The binder covers a surface made of helices, a short stretch of strand and the proline-rich C-terminal tail of its target, a phage tail assembly chaperone-like domain-containing protein from Micromonas pusilla virus 12T. The binder is a nanobody, and it reaches this surface with both its CDR loops and its framework.

Target sequence, possibly one domain of the protein: MDGVTHELTLEEIAAQKVIEDRKSDARKKLRSERDTLINATDKYAFMDYPINQETRKKWNYYRQHLRDLPAMSSPDLDADGNLTGVEWPTPPQ

Starting nanobody: QVQLQESGGGLVQAGGSLRLSCAASGSISSIDIVGWYRQAPGKQREFVAISIHDSTHYAGSVKGRFTISRDNAKNTVYLQMNSLEPEDTAVYYCNVLKGGTQYWGQGTQVTVSA

Predicted complex (target, then binder):
Amino acid sequence: MDGVTHELTLEEIAAQKVIEDRKSDARKKLRSERDTLINATDKYAFMDYPINQETRKKWNYYRQHLRDLPAMSSPDLDADGNLTGVEWPTPPQ
Amino acid sequence: QVQLQESGGGLVQAGGSLRLSCAASGSISSIDIVGWYRQAPGKQREFVAISIHDSTHYAGSVKGRFTISRDNAKNTVYLQMNSLEPEDTAVYYCNVLKGGTQYWGQGTQVTVSA
Repeated sequence: MDGVTHELTLEEIAAQKVIEDRKSDARKKLRSERDTLINATDKYAFMDYPINQETRKKWNYYRQHLRDLPAMSSPDLDADGNLTGVEWPTPPQ
Repeated sequence: QVQLQESGGGLVQAGGSLRLSCAASGSISSIDIVGWYRQAPGKQREFVAISIHDSTHYAGSVKGRFTISRDNAKNTVYLQMNSLEPEDTAVYYCNVLKGGTQYWGQGTQVTVSA
């Protein structure tokens, strides 16, 4: 045995590329939607927004969860192009 | 200022279906973020479904059983709930993020009996 692993065929390389591109697109989609939620909640993070400190801490926790979401998730796209592998956090009341 | 009113809750046997509606007093556009959340007795409010632009997402526990949709012309958000289980018993809340402001409905009770 010469110890050589099998080289990937052109078809195998192309299939791996499709999978890698799909997962890369999923991460871009996740970041875009996550940023949309962060931006939509920016006012609740401002010091002078009229909420008590306990509520502000809950918003900061929610927003931190959103920031961590790409690292905590294994995003992919299903056949319809919908993002999978992500559990979105619940905003505070 | 947007006011949200949920309807369509009620008592249903396990395996049954309900369709929740959330009527908004103001405009809902494609850029607004709409969602459904639920709170069971003694638990924290949890994510059920969210619609961001043309994408939808679901909590793992409801995926394949629940469908969020919206009709922006009618300023209404829907949650179709199929194959209901007792664990789905909760108050369901509609949520809209519009122009950087969060709005919640009053909630509608869903009770699923064994």

Every structure here is predicted, and every change in binding is computed from those structures rather than measured. Numbering runs sequentially along each chain and follows no antibody scheme. Each candidate carries one or more swaps in the nanobody and is compared with the current lead, initially the starting design.

## Candidate 1: Ile52Arg

Ile52, in CDR2, rests against the target's helical Glu33, Thr36 and Leu37. Swapping it for arginine is predicted to diminish binding sharply, and the complex has no dependable pose. Although arginine could in principle pair with the glutamate, a long, charged side chain probably fits this partly nonpolar spot poorly.

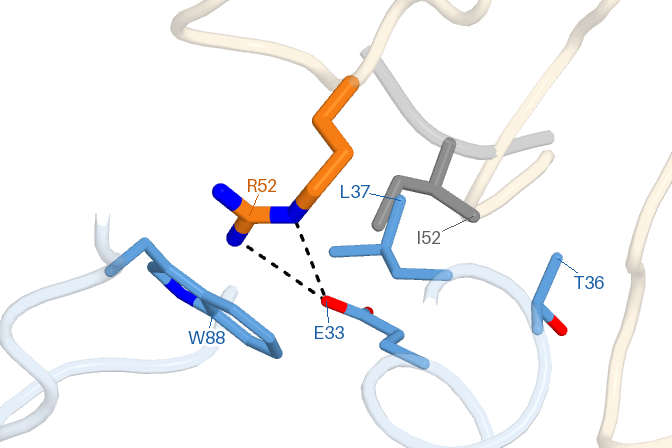
Ile52Arg beside target Glu33, Thr36, Leu37 and Trp88, with the old side chain gray, the new one orange and target residues blue. In every panel, a dashed line is a polar contact in that particular model; the description keeps to bonds found in a majority of the models.

## Candidate 2: Ile52Met and Gly100Val

Methionine replaces the same helix-facing isoleucine, while valine replaces CDR3's Gly100, which only grazes the target's Ala40, Lys43 and Tyr44. Predicted affinity falls steeply, and the nanobody's placement becomes uncertain. Flexible methionine may be a poor substitute for a compact, branched side chain, but either swap could be responsible.

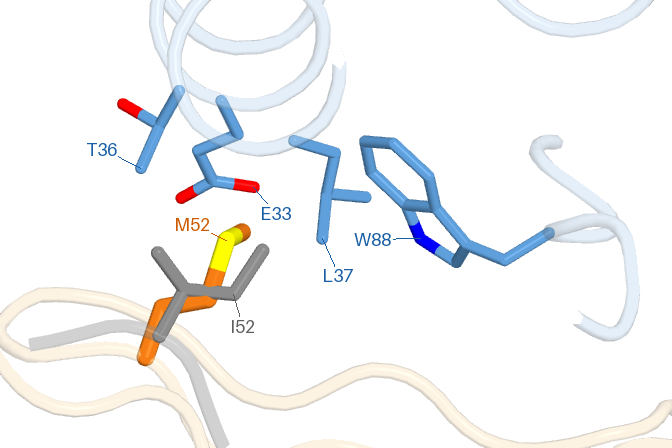
Ile52Met overlaid on the earlier pose, near target Glu33, Thr36 and Leu37.

## Candidate 3: Leu97Asp

Leu97 of CDR3, in light contact with the target's Leu37 and Ala40, becomes aspartate. The modelled interface deteriorates badly, leaving no reliable arrangement. Even where packing is sparse, a carboxylate that gives up water to face nonpolar neighbours is likely to be costly.

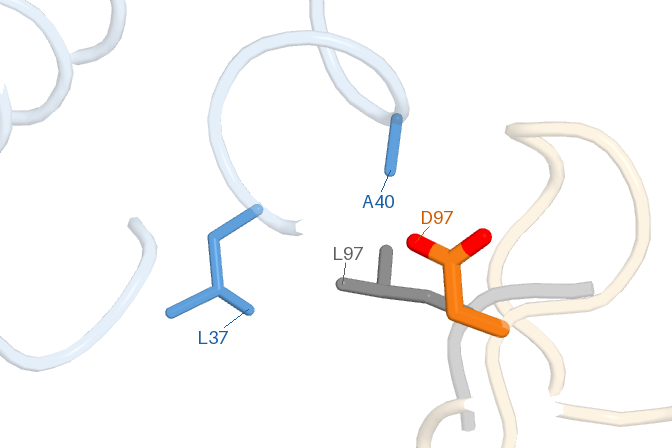
Leu97Asp with target Leu37 and Ala40.

## Candidate 4: Ile50Val

This swap trims one carbon from Ile50, a CDR2 residue lying against the target's Leu37. The candidate scores far below the current lead and finds no convincing pose. Valine may fall short of the target surface, though the lead's contacts hardly account for so large an effect.

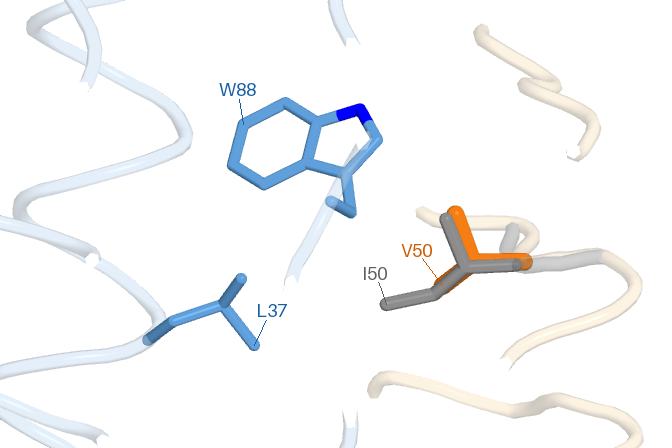
Ile50Val superposed on the earlier pose, with target Leu37 and Trp88.

## Candidate 5: His57Asp

In CDR2, His57 hydrogen-bonds to the target's Glu33 and nestles against that residue, Leu83 and Trp88. With aspartate here, predicted affinity is much lower and the binding mode is unresolved. The swap presumably costs the ring's packing and sets a negative charge beside the glutamate it used to bond with.

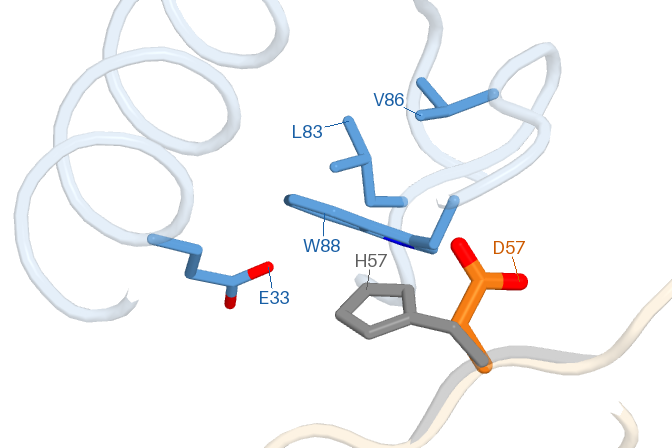
His57Asp placed on the earlier pose, among target Glu33, Leu83 and Trp88.

## Candidate 6: Gln102Phe

Gln102, in CDR3, lies against the target's Trp59 and Pro91. It also makes a backbone hydrogen bond with target Tyr44 and bonds to the main chain of Pro92. Phenylalanine here is predicted to boost binding, and this becomes the current lead.

The ring keeps the Trp59 and Pro91 packing without those hydrogen bonds. The pose shifts too: the binder's Phe47 loses its backbone bond to target Thr90, and its Ile50 and Ile52 come away from target Leu37. Tryptophan and proline are good partners for an aromatic ring, which may outweigh these losses.

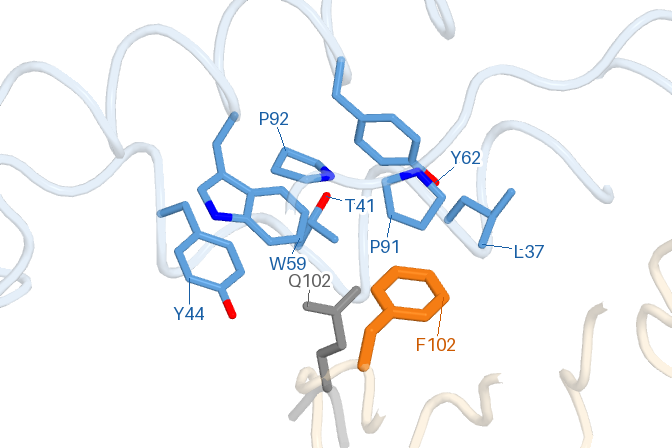
Gln102Phe among target Tyr44, Trp59, Tyr62, Pro91 and Pro92.

## Candidate 7: Thr56Arg and Gly100Ala

Arginine replaces CDR2's Thr56, which brushes the target's Asn82 and Leu83. Alanine replaces Gly100, which in the shifted pose has a backbone hydrogen bond with target Lys43. The modelled interface improves, and both swaps carry forward.

The contacts are essentially unchanged and offer little explanation. Alanine might stiffen CDR3, but its effect cannot be separated from the arginine's.

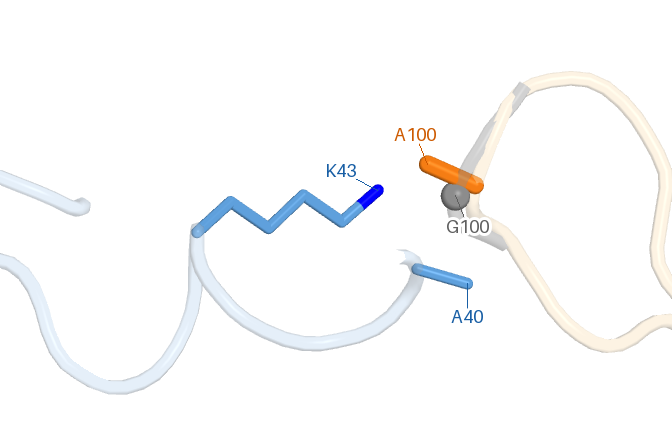
Gly100Ala beside target Ala40 and Lys43.

## Candidate 8: Ile33Tyr

Tyrosine takes the place of Ile33, a CDR1 residue that leans on the target's Leu37. Predicted affinity rises, making this the current lead.

Tyr33 holds the same contact while CDR2 adjusts. The binder's Ile52 leaves target Trp88 and settles onto Thr36 and Leu37, and the binder's His53 now meets target Glu33. The larger ring seems to help seat the neighbouring loop on the helix.

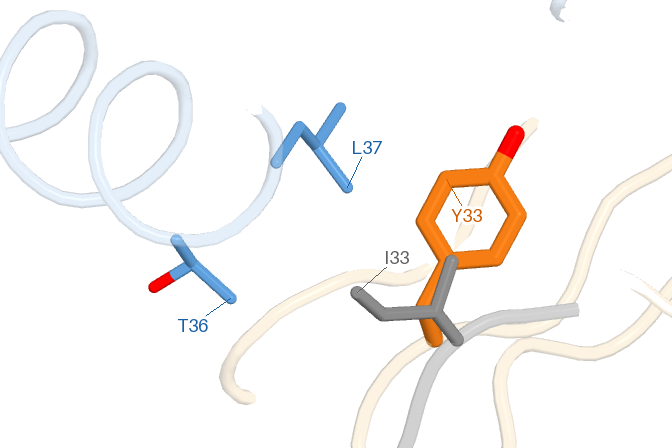
Ile33Tyr next to target Thr36 and Leu37.

## Candidate 9: Phe102Trp

The binder's Phe102, set against target Trp59 and Pro91, is enlarged to tryptophan. The result scores well below the current lead, a large loss. The indole keeps both partners and reaches target Leu37, but the binder's Ala100 loses its packing on target Ala40. The extra bulk may lever the loop out of place.

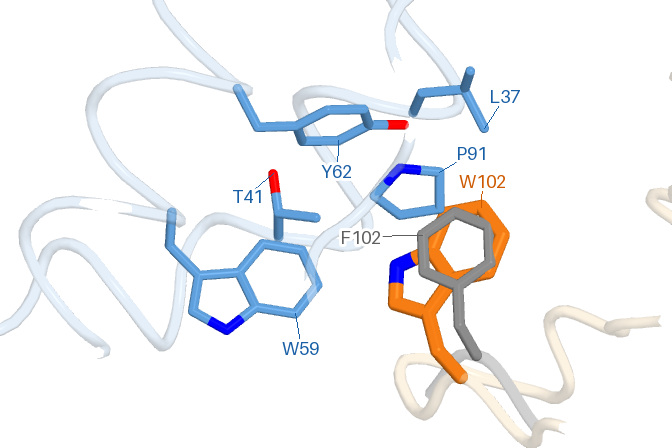
Phe102Trp with target Leu37, Trp59, Tyr62 and Pro91.

## Candidate 10: Phe102Gly

Glycine removes the side chain that binder position 102 presents to the target's Trp59 and Pro91. Predicted affinity drops drastically, and no trustworthy pose remains. The swap probably leaves a cavity and loosens CDR3 as well.

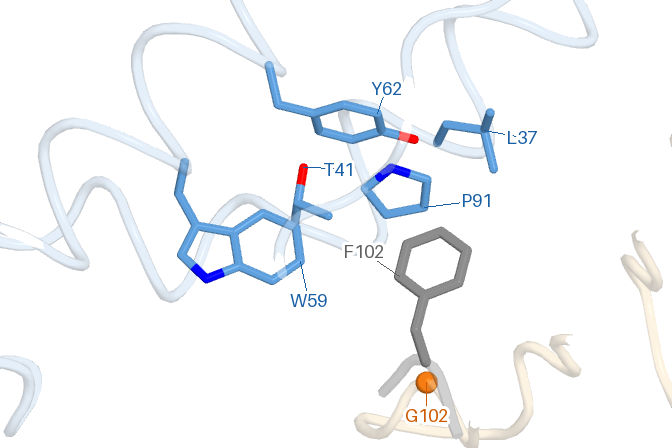
Phe102Gly mapped onto the earlier pose, near target Trp59, Tyr62 and Pro91.

## Candidate 11: Ile52Asp

Aspartate replaces the binder's Ile52, which again lies on target Glu33, Thr36 and Leu37. This is predicted to diminish binding severely, with no well-defined complex. Repulsion from the glutamate may contribute, but arginine also fared poorly, so the common cause is more likely the loss of isoleucine's close nonpolar fit.

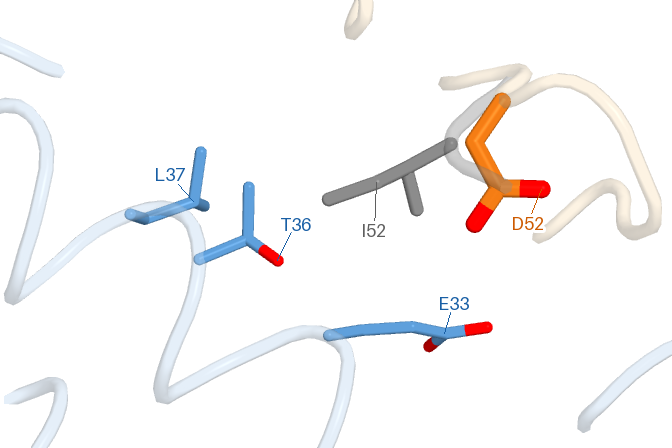
Ile52Asp set on the earlier pose, facing target Glu33, Thr36 and Leu37.

## Candidate 12: Gly99Leu and Thr101Phe

Both swaps lie in CDR3, where Gly99 skims the target's Lys43 and Thr101 hydrogen-bonds to it. Predicted affinity is about level, so the current lead stays.

Leu99 finds no consistent partner, Phe101 packs against the lysine, and the binder's Ile52 slips off target Thr36. Contact with lysine's hydrocarbon stem may roughly make up for the missing hydrogen bond.

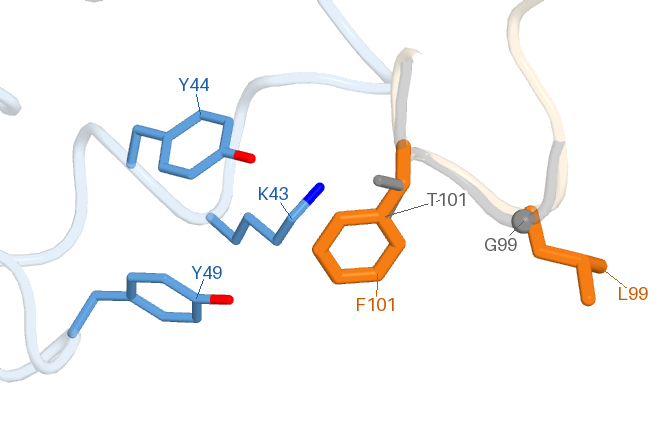
Thr101Phe and Gly99Leu near target Lys43, Tyr44 and Tyr49.

## Candidate 13: Arg56Lys

In the current lead, the binder's Arg56 rests on the target's Asn82 and hydrogen-bonds to it. Changing it to lysine leaves the modelled interface about as good as before, and arginine is retained. Lys56 links to the asparagine through a backbone hydrogen bond, suggesting that the guanidinium group is dispensable.

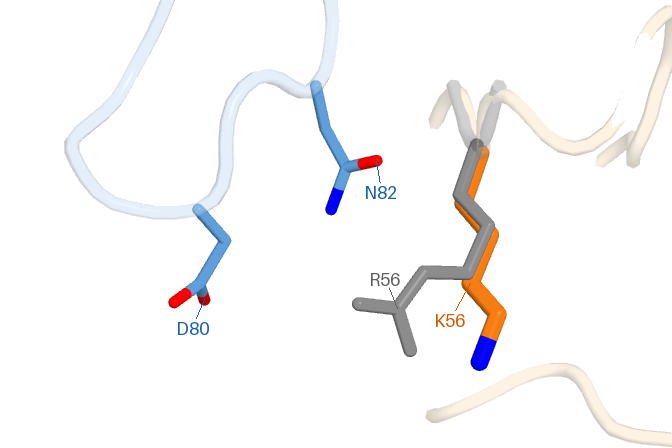
Arg56Lys beside target Asp80 and Asn82.

## Candidate 14: Phe102Val

Valine replaces the binder's Phe102 ring at the target's Trp59 and Pro91. The modelled interface deteriorates markedly, and the pose is no longer credible. Being hydrophobic is apparently insufficient: valine probably lacks the reach that both glutamine and phenylalanine have.

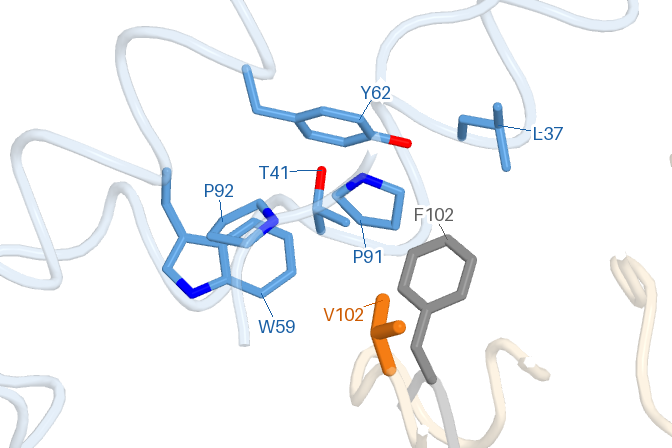
Phe102Val with target Trp59, Tyr62, Pro91 and Pro92.

## Candidate 15: Ala100Ile

The binder's Ala100, which sits on target Ala40 and has a backbone hydrogen bond with Lys43, becomes isoleucine. The candidate scores about even with the current lead and is not carried forward.

Ile100 keeps those contacts and adds packing on the lysine, while the binder's His53 gains target Ser32. However, the binder's Thr101 loses its bond to Lys43, and its Ile52 leaves target Thr36. The gains and losses appear to cancel. Room for a branched side chain here also casts some suspicion on the methionine in candidate 2, although that was a different background.

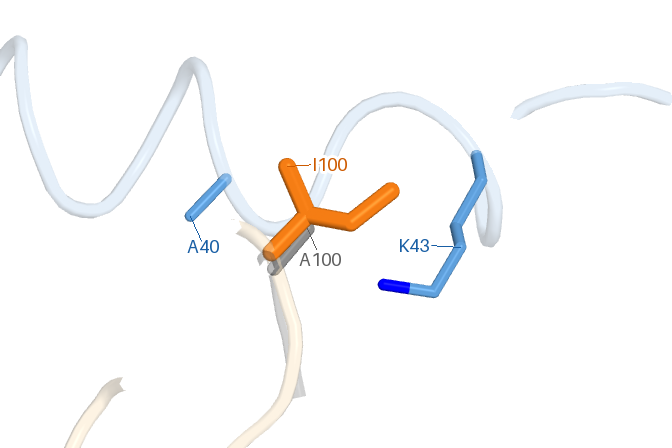
Ala100Ile against target Ala40 and Lys43.

## Candidate 16: Tyr33Asp and Ile50Arg

Aspartate replaces the binder's Tyr33, which lies on target Leu37, and arginine replaces its Ile50, now against target Trp88. Predicted affinity is far lower, and the nanobody cannot be placed with assurance. Both swaps bring charge to hydrophobic contacts, a plausible cause, though their separate shares are unknown.

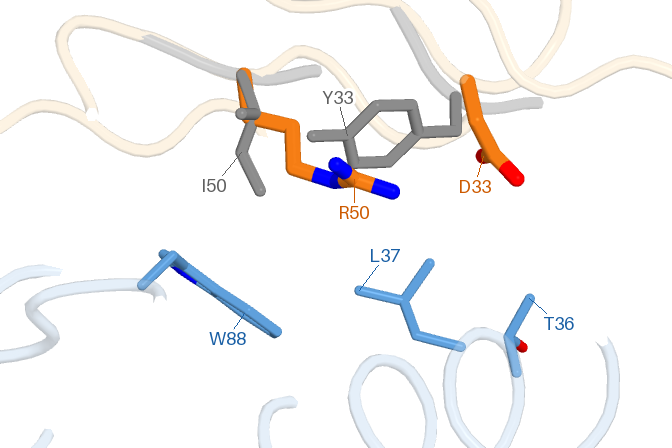
Ile50Arg and Tyr33Asp overlaid on the earlier pose, with target Thr36, Leu37 and Trp88.

## What this target wants

The best design overall is candidate 8, which combines Ile33Tyr, Thr56Arg, Gly100Ala and Gln102Phe. It scores far above the starting nanobody, and its interface is predicted with confidence.

Final sequence: QVQLQESGGGLVQAGGSLRLSCAASGSISSIDYVGWYRQAPGKQREFVAISIHDSRHYAGSVKGRFTISRDNAKNTVYLQMNSLEPEDTAVYYCNVLKGATFYWGQGTQVTVSA

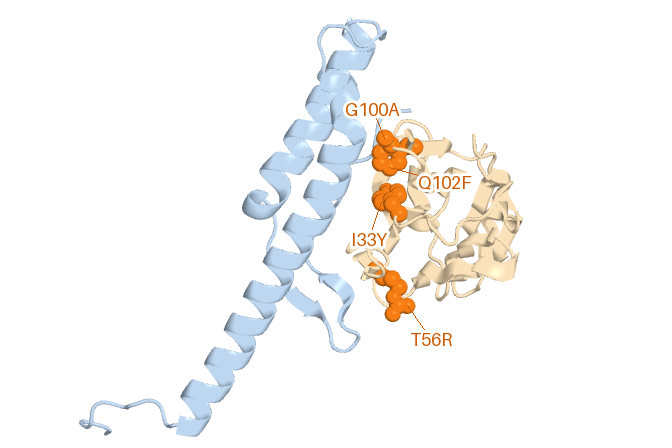
The final complex, with the target pale blue, the binder pale orange and side chains that differ from the start as orange spheres.

The predictions favor a closely fitted, mostly nonpolar centre. Binder position 102 does best with phenylalanine against target Trp59 and Pro91. Along the helix, they favor tyrosine at binder position 33 on target Leu37, isoleucine at 52 on Glu33, Thr36 and Leu37, and leucine at 97 on Ala40. The binder's Ile50 and His57 both meet target Trp88, with the histidine also hydrogen-bonding to it and to Glu33.

The nanobody's framework residues Tyr37, Arg45, Phe47 and Trp104 cover the target's tail, and its Lys63 forms a salt bridge with target Asp78, though none of these was varied. The edges look more permissive. Binder position 56 takes arginine or lysine, position 100 takes alanine or isoleucine, and 99 and 101 together accept larger hydrophobic residues without predicted gain.

The predictions argue against charge at binder positions 52 and 97, aspartate at 57, and charging 33 and 50 together. They also disfavor shortening Ile50, or exchanging Phe102 for something much smaller or for the bulkier tryptophan.